# Side-chain swaps in a minibinder against a DUF3263 protein

The target is a DUF3263 domain-containing protein from Actinomycetota.

Target sequence: MAQALQSTTTPPSTPLTEQEMAILDFEKCWWQAKVSKETEIRDRFGITIARYYQILNSLLDRPEALCHDPLLVKRLRRLREQRQRERSASRLTSR

Starting binder sequence: MSEDERELDEIIELFLFRMDIALDPYENRGLSGEGFARIVREIRSDTARHIREWAERVRERHQ

Here is the predicted structure of the unmutated complex.
């Protein structure tokens, strides 16, 4: 053991949980389901569809999610960016 | 500049996120027409319910 070079390891990032990975995997192929998306989400994850999308949105910001499914995450990030631009362009002001 | 307005913004954001995914030609390319209609109806129904609940809360706060 005398040759334990110290590695300059970065701190471990927080890995995706099993539920988080399963959410990304389901979103990749949700269009194959013949039952409603809400029903499948409740059956698979035990959460509401509103909660599912909250989790999915937060996952878009994590590098671990990008590594898990880069095409999905990049696509959904672009959709979110488009939404933000459209909201800025049609800003509603009350005063 | 109220909590009521912030809550409404959150309802709108959720609606838009769900609709953007459902309407994206890449994301929905394998979806049957009936499956698509069910998803859009679910989003519409859920959003209408959230708006009604929000409106009731607003009325109760301003009585």
């Amino acid at each position: 053991m005398a040759q334990a070079l110290q590695s300059t390891t970065t701190p471990p990032s927080t890995p995706l949980t099993e539920q988080e990975m399963a959410i990304l995997d389901f979103e990749k192929c949700w269009w194959q389901a013949k039952v409603s998306k809400e029903t499948e989400i409740r059956d698979r994850f035990g959460i509401t569809i509103a909660r599912y999308y909250q989790i999915l949105n937060s996952l878009l910001d994590r590098p671990e999610a990008l590594c898990h499914d880069p095409l999905l995450v990049k696509r959904l990030r672009r959709l979110r960016e488009q939404r933000q631009r459209e909201r800025s362009a049609s800003r509603l002001t009350s005063r | 500049m109220s909590e009521d307005e912030r809550e409404l913004d959150e309802i709108i954001e959720l609606f838009l996120f769900r609709m953007d995914i459902a309407l994206d030609p890449y994301e929905n390319r394998g979806l049957s027409g009936e499956g698509f209609a069910r998803i859009v109806r679910e989003i519409r129904s859920d959003t209408a319910r959230h708006i009604r609940e929000w409106a009731e809360r607003v009325r109760e706060r301003h009585q």

All structures and outcomes are computed rather than measured, with each effect drawn from a comparison of predicted interfaces.

## The binder's helices and connecting loop

Here's what R6K and T47N do to the starting binder: they lower its predicted affinity. Neither Arg6, in the binder's first helix, nor Thr47, in its second, has a steady contact with the target, yet the new design cannot be placed with confidence. The contacts do not explain the loss, and both swaps are dropped.

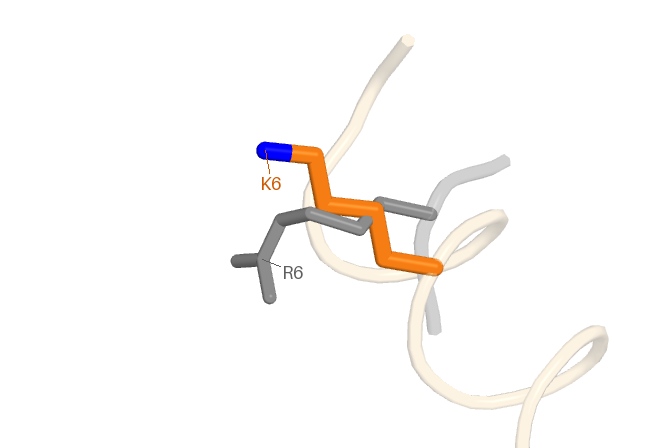
R6K, with no target residue near enough to draw; close-ups show the old side chain in gray, the new one in orange and target residues in blue. These views use one predicted model apiece and draw its polar contacts as dashes; the text follows the consensus of the predictions, so the two can differ.

According to the structural model, L31D decreases binding to the target. Leu31, in the binder's loop, rests against the target's Trp30 and Trp31, and with aspartate there no reliable binding arrangement emerges. A small charged side chain is probably a poor substitute for leucine beside two aromatic rings. Leu31 stays.

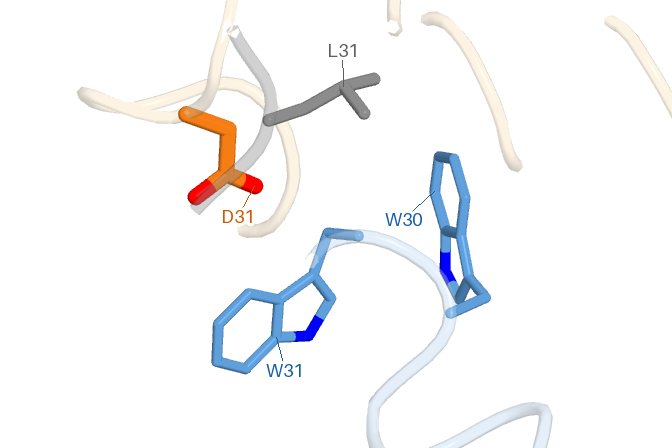
L31D, laid onto the earlier design's pose, with target Trp30 and Trp31.

With F17W and P25L, both in the first helix, the binder is expected to bind much more tightly. Its Phe17 lies against the target's Tyr53, Leu56, Asn57 and Arg83; Trp17 keeps the first three and reaches Leu60 in place of Arg83. Binder Pro25 has no lasting contact, whereas Leu25 meets the target's Trp30 and Trp31, although binder Ile21 loses Trp30. Both swaps plausibly bury more nonpolar surface, but this design cannot separate their shares. It becomes the best design so far.

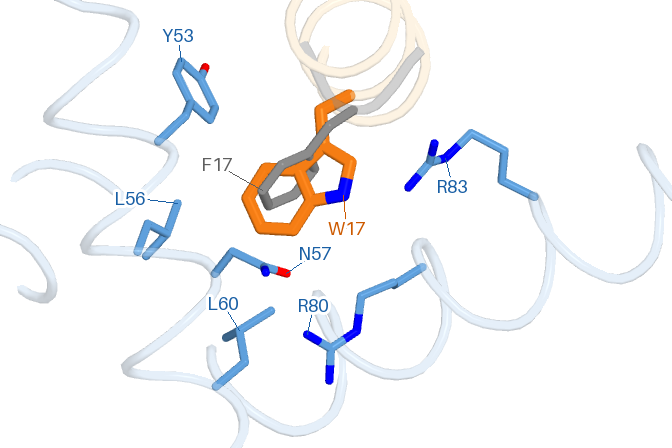
F17W, with target Tyr53, Leu56, Asn57, Leu60, Arg80 and Arg83.

## Around the target's Trp31 and Arg75

Here's what R29W and E42K do to the best design so far: they sharply lower its predicted affinity. Binder Arg29, at the end of the first helix, touches the target's Trp31 and Arg75. Binder Glu42, in the second helix, hydrogen-bonds to the target's Ser36 and the backbone of its Lys37. The new complex is too uncertain to read. Lysine cannot accept hydrogen bonds as glutamate does, which may matter, but either swap could be responsible and neither is kept.

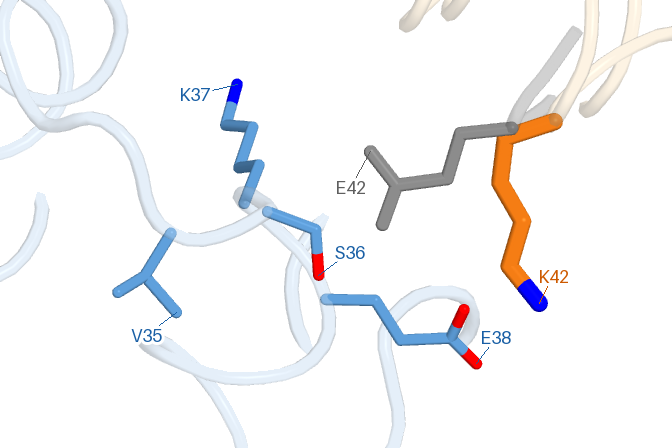
E42K, with target Val35, Ser36, Lys37 and Glu38.

According to the structural model, R29Q increases binding to the target. Binder Gln29 touches the target's Trp31 and Arg75 as arginine does, but no longer holds a positive charge next to Arg75. Relief of that repulsion is the likely benefit. Elsewhere, binder Trp17 trades the target's Asn57 for Arg80, and binder Ile21 gains contact with the target's Tyr53. This is now the best design so far.

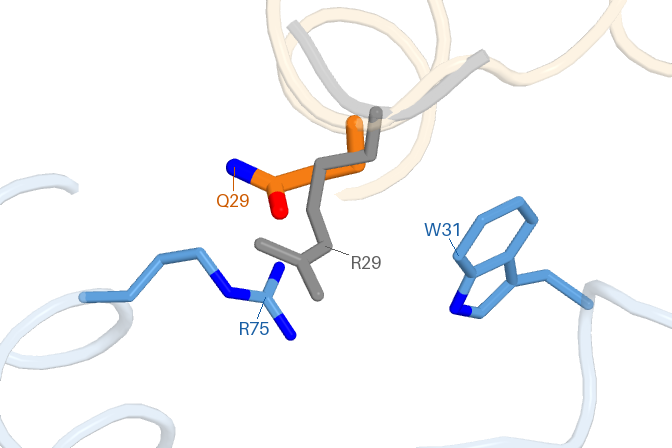
R29Q, with target Trp31 and Arg75.

With L31G, I39V and T47A, the binder is expected to bind far less tightly. Beforehand, its Leu31 sits against the target's Trp31 and its second-helix Ile39 against Trp30, while its Thr47 has no steady partner. Afterwards, its position on the target is uncertain. Trimming two side chains may uncover the tryptophans, and glycine may loosen the loop, but no swap is isolated here. All three are discarded.

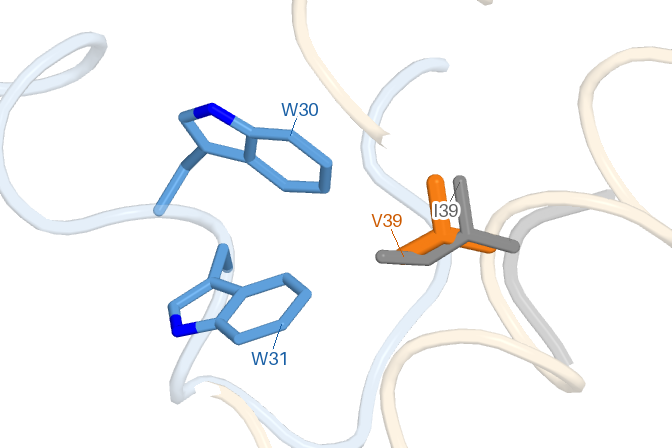
I39V, with target Trp30 and Trp31.

Here's what D24L does to this binder: it greatly lowers computed affinity. Asp24, in the binder's first helix, forms a salt bridge with the target's Arg75 and lies against both Arg75 and Leu79. With leucine, the prediction settles on no trustworthy complex. Leucine offers nonpolar surface but cannot pair with a charge, so the salt bridge appears important. Asp24 is retained.

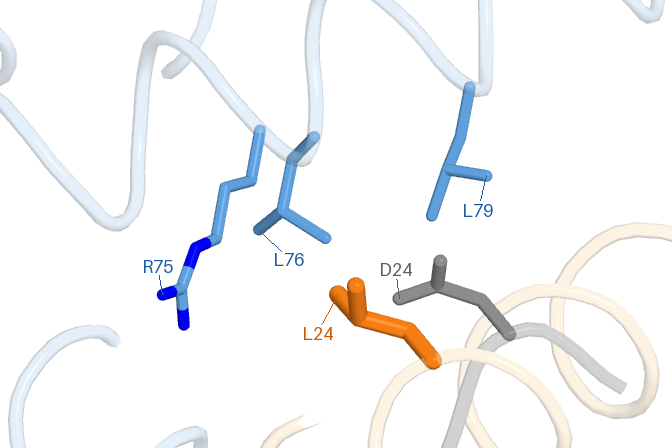
D24L, with target Arg75, Leu76 and Leu79.

## The target's Ile49 and its Trp30 to Glu38 stretch

According to the structural model, R18M strongly decreases binding to the target. Arg18, in the binder's first helix, lies along the target's Ile49 and Tyr53, which Met18 only grazes. Binder Leu14 also loses contact with the target's Ala50. Arginine's long chain and flat, charged tip seem to fit this site in a way that a shorter nonpolar side chain does not. Arg18 stays.

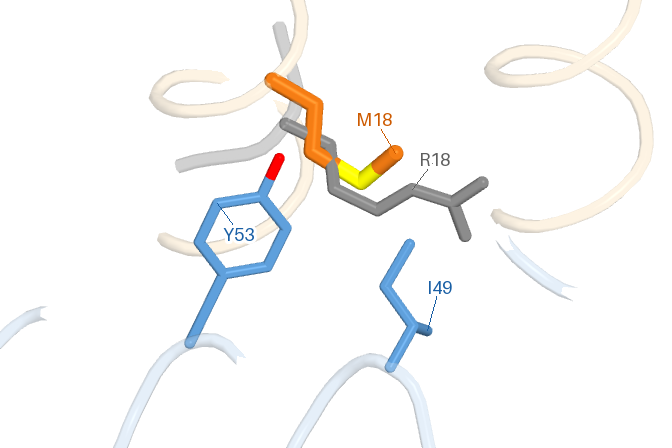
R18M, with target Ile49 and Tyr53.

With I39V, V40A and A55R, all in the second helix, the binder is expected to bind about as tightly as the best design so far. Its Val39 still reaches the target's Trp30, and its positions 40 and 55 make no steady contact before or after. The salt bridge from binder Asp20 to target Arg83 disappears without evident cost. The swaps are not carried forward, but they suggest that I39V alone does not account for the earlier loss with L31G and T47A.

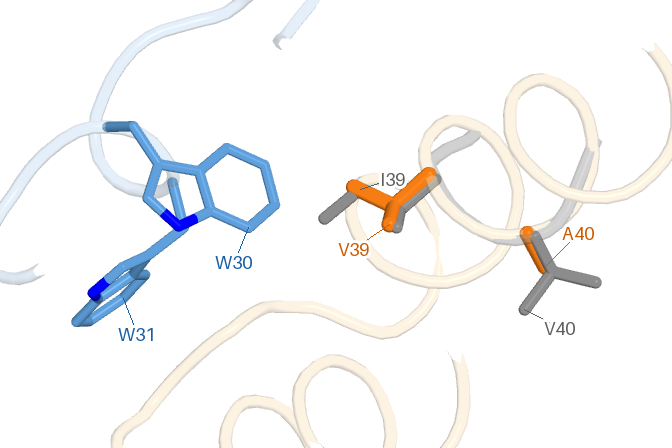
I39V and V40A, with target Trp30 and Trp31.

Here's what E42V does to this binder: its predicted affinity falls steeply. Binder Glu42 hydrogen-bonds to the target's Ser36 and to the backbone of Lys37 and Glu38, whereas Val42 holds no steady contact. Valine is short and has no polar group on its side chain. The hydrogen bonds apparently outweigh any penalty for keeping a negative charge near the target's Glu38, and Glu42 remains.

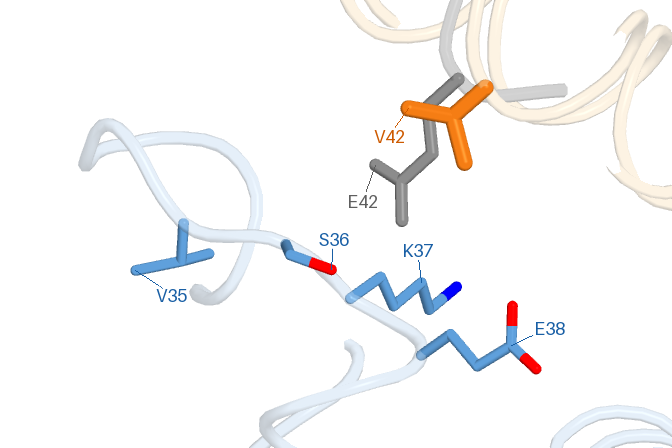
E42V, with target Val35, Ser36, Lys37 and Glu38.

According to the structural model, R18L with L25I decreases binding to the target. Binder Leu18 touches the target's Lys37 instead of Ile49 and Tyr53, while binder Ile25 keeps leucine's contacts with Trp30 and Trp31. Other binder residues shift on the target: Leu14 moves from Ala50 to Ile49, Ile21 gains Trp30, Gln29 loses Arg75, Leu31 loses Trp31, and Asp20 nears the like-charged Glu86. Losing Arg18 is a plausible cause, given R18M, though L25I may contribute. Neither swap is kept.

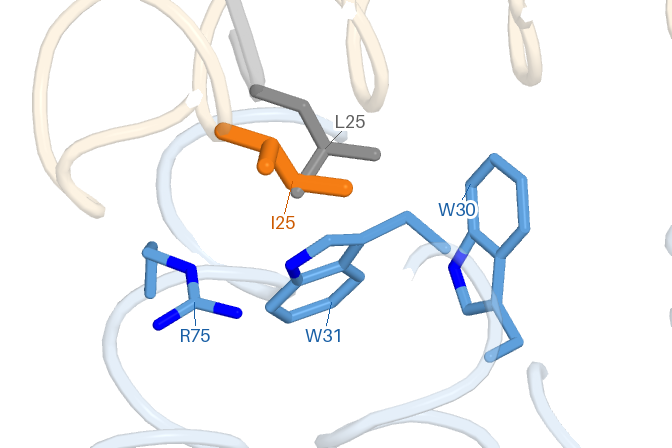
L25I, with target Trp30, Trp31 and Arg75.

With D46K, the binder is expected to bind much less tightly. Asp46, in its second helix, sits close to the target's Glu38, so a positive charge might seem a natural fit. Yet the lysine design has no dependable placement on the target, and the contacts do not reveal why. The swap is dropped.

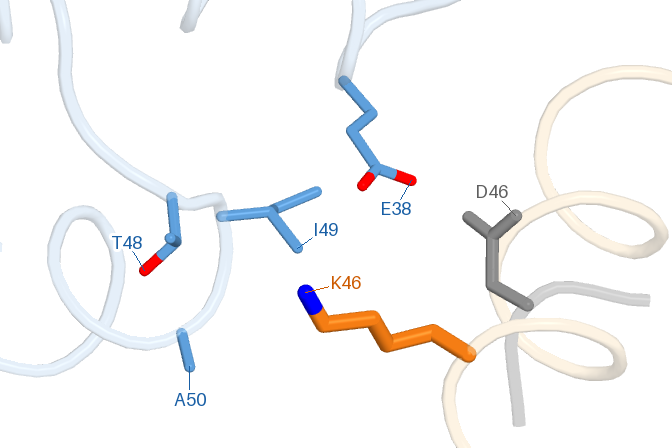
D46K, with target Glu38, Thr48, Ile49 and Ala50.

## The target's aromatic residues and their neighbors

Here's what Q29K does to this binder: it lowers modelled affinity. Binder Lys29 keeps glutamine's contacts with the target's Trp31 and Arg75 but puts a positive charge back beside Arg75. Binder Glu13 gains contact with target Arg87, and binder Asp20 loses its salt bridge to target Arg83. Both lysine and arginine fare worse than glutamine here, which supports repulsion as the cause. Gln29 stays.

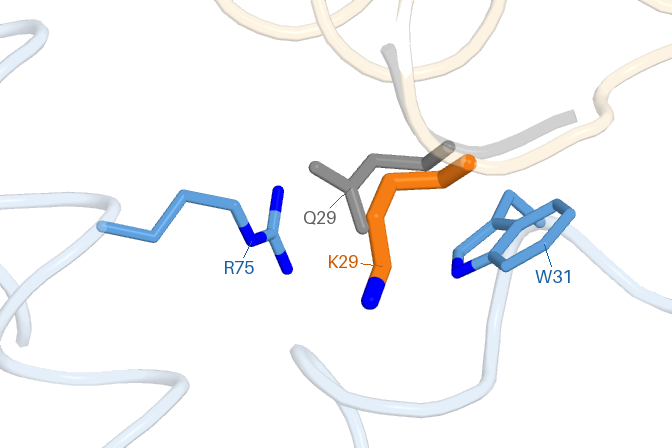
Q29K, with target Trp31 and Arg75.

According to the structural model, L31I with E42Y greatly decreases binding to the target. The swaps replace binder Leu31, which leans on the target's Trp31, and binder Glu42, which hydrogen-bonds along the target's Ser36 to Glu38. The resulting complex is too uncertain to assign contacts. The loss resembles that with E42V, but a branch closer to the loop's backbone could also hurt. Both swaps are discarded.

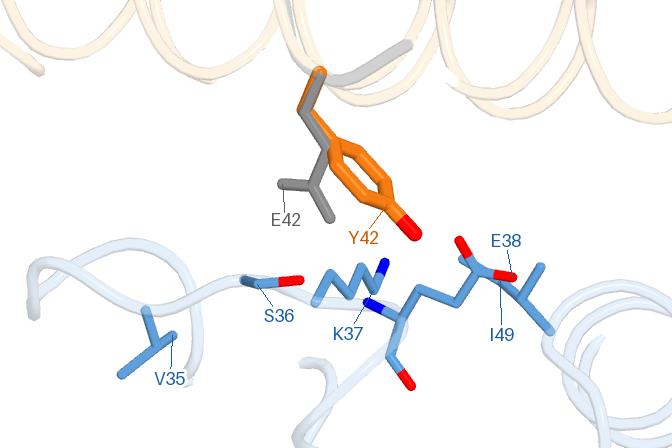
E42Y, laid onto the earlier design's pose, with target Val35, Ser36, Lys37, Glu38 and Ile49.

With W17F and I39V, the binder is expected to bind less tightly. Its Trp17 spans the target's Tyr53, Leu60 and Arg80, while Phe17 reaches only Tyr53, and binder Ile21 loses its own contact with Tyr53. Binder Val39 keeps the target's Trp30. Because I39V is tolerated in an earlier combination, the smaller ring at position 17 is the likelier cause. Trp17 and Ile39 remain.

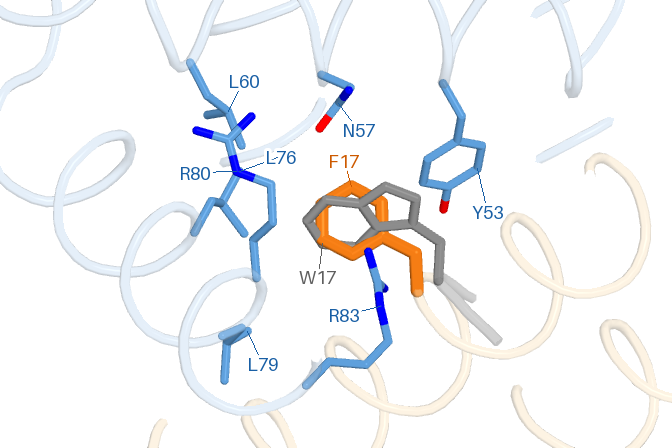
W17F, with target Tyr53, Asn57, Leu60, Leu76, Leu79, Arg80 and Arg83.

## Around the target's Ser36 and Glu38

Here's what E10D, D46S and T47A do to this binder: they raise its predicted affinity. Where binder Asp46 places a like charge near the target's Glu38, Ser46 forms a hydrogen bond to it. Binder positions 10, in the first helix, and 47 have no steady contact before or after. Binder Trp17 regains the target's Leu56, while binder Asp20 loses its salt bridge to Arg83. Exchanging repulsion for a hydrogen bond is the most direct explanation, though D46S is never tested alone. This becomes the best design so far.

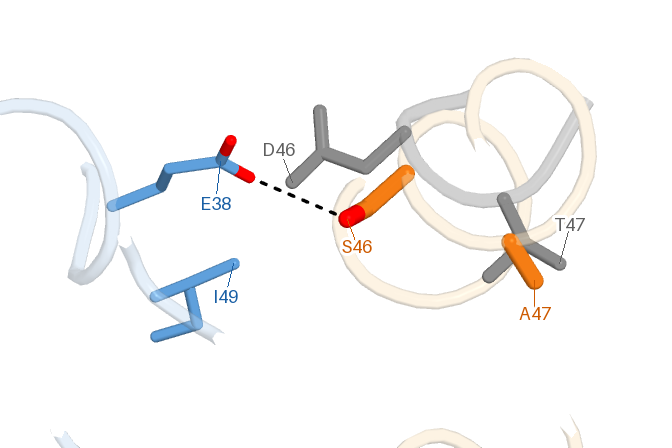
D46S and T47A, with target Glu38 and Ile49.

According to the structural model, D20M, G30Y and E42Y together sharply decrease binding to the target. In the binder's first helix, Met20 removes a negative charge near the target's Glu86 and touches Leu79, Gln82 and Arg83. In its loop, Tyr30 settles against the target's Trp31, which Gly30 only brushes. However, binder Tyr42 touches the target's Ser36 without any of glutamate's hydrogen bonds. Binder Trp17 also loses target Leu56, and binder Gln29 loses target Trp31 and Arg75. The added packing apparently cannot offset these losses, and the swaps are dropped.

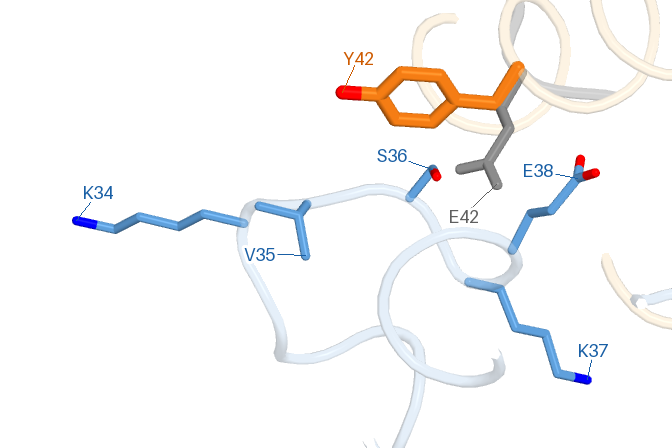
E42Y, with target Lys34, Val35, Ser36, Lys37 and Glu38.

## The whole interface

The best design overall carries E10D, F17W, P25L, R29Q, D46S and T47A. It is predicted to bind far more tightly than the starting binder, and its interface is modelled with confidence.

Final binder sequence: MSEDERELDDIIELFLWRMDIALDLYENQGLSGEGFARIVREIRSSAARHIREWAERVRERHQ

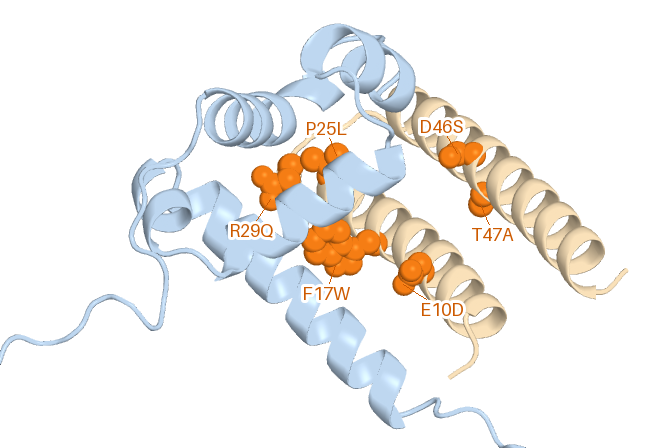
The final complex, with the target in pale blue, the binder in pale orange and the side chains that differ from the start as orange spheres.

The predictions favor a binder that covers two largely nonpolar patches on the target. Around the target's Tyr53, they prefer tryptophan to phenylalanine at binder position 17, flanked by Leu14 and Ile21. Over the target's Trp30 and Trp31, they favor aliphatic side chains at binder positions 25, 31 and 39, with valine apparently tolerated at 39.

Around these patches, they favor specific polar partners. Binder Asp24 pairs with target Arg75, and binder Glu42 hydrogen-bonds along target Ser36 to Glu38. Binder Arg18 covers target Ile49 and Tyr53 and, in the final complex, joins binder Arg49 in salt bridges to target Glu38. Binder Glu13 pairs with target Arg83 and Arg87, though no swap tests it. Neutral polar side chains fare best at two other binder positions: glutamine at 29, beside target Arg75, and probably serine at 46, beside target Glu38.

On the binder, the predictions argue against a positive charge at position 29, lysine at 46, aspartate at 31, and nonpolar replacements for Arg18, Asp24 or Glu42.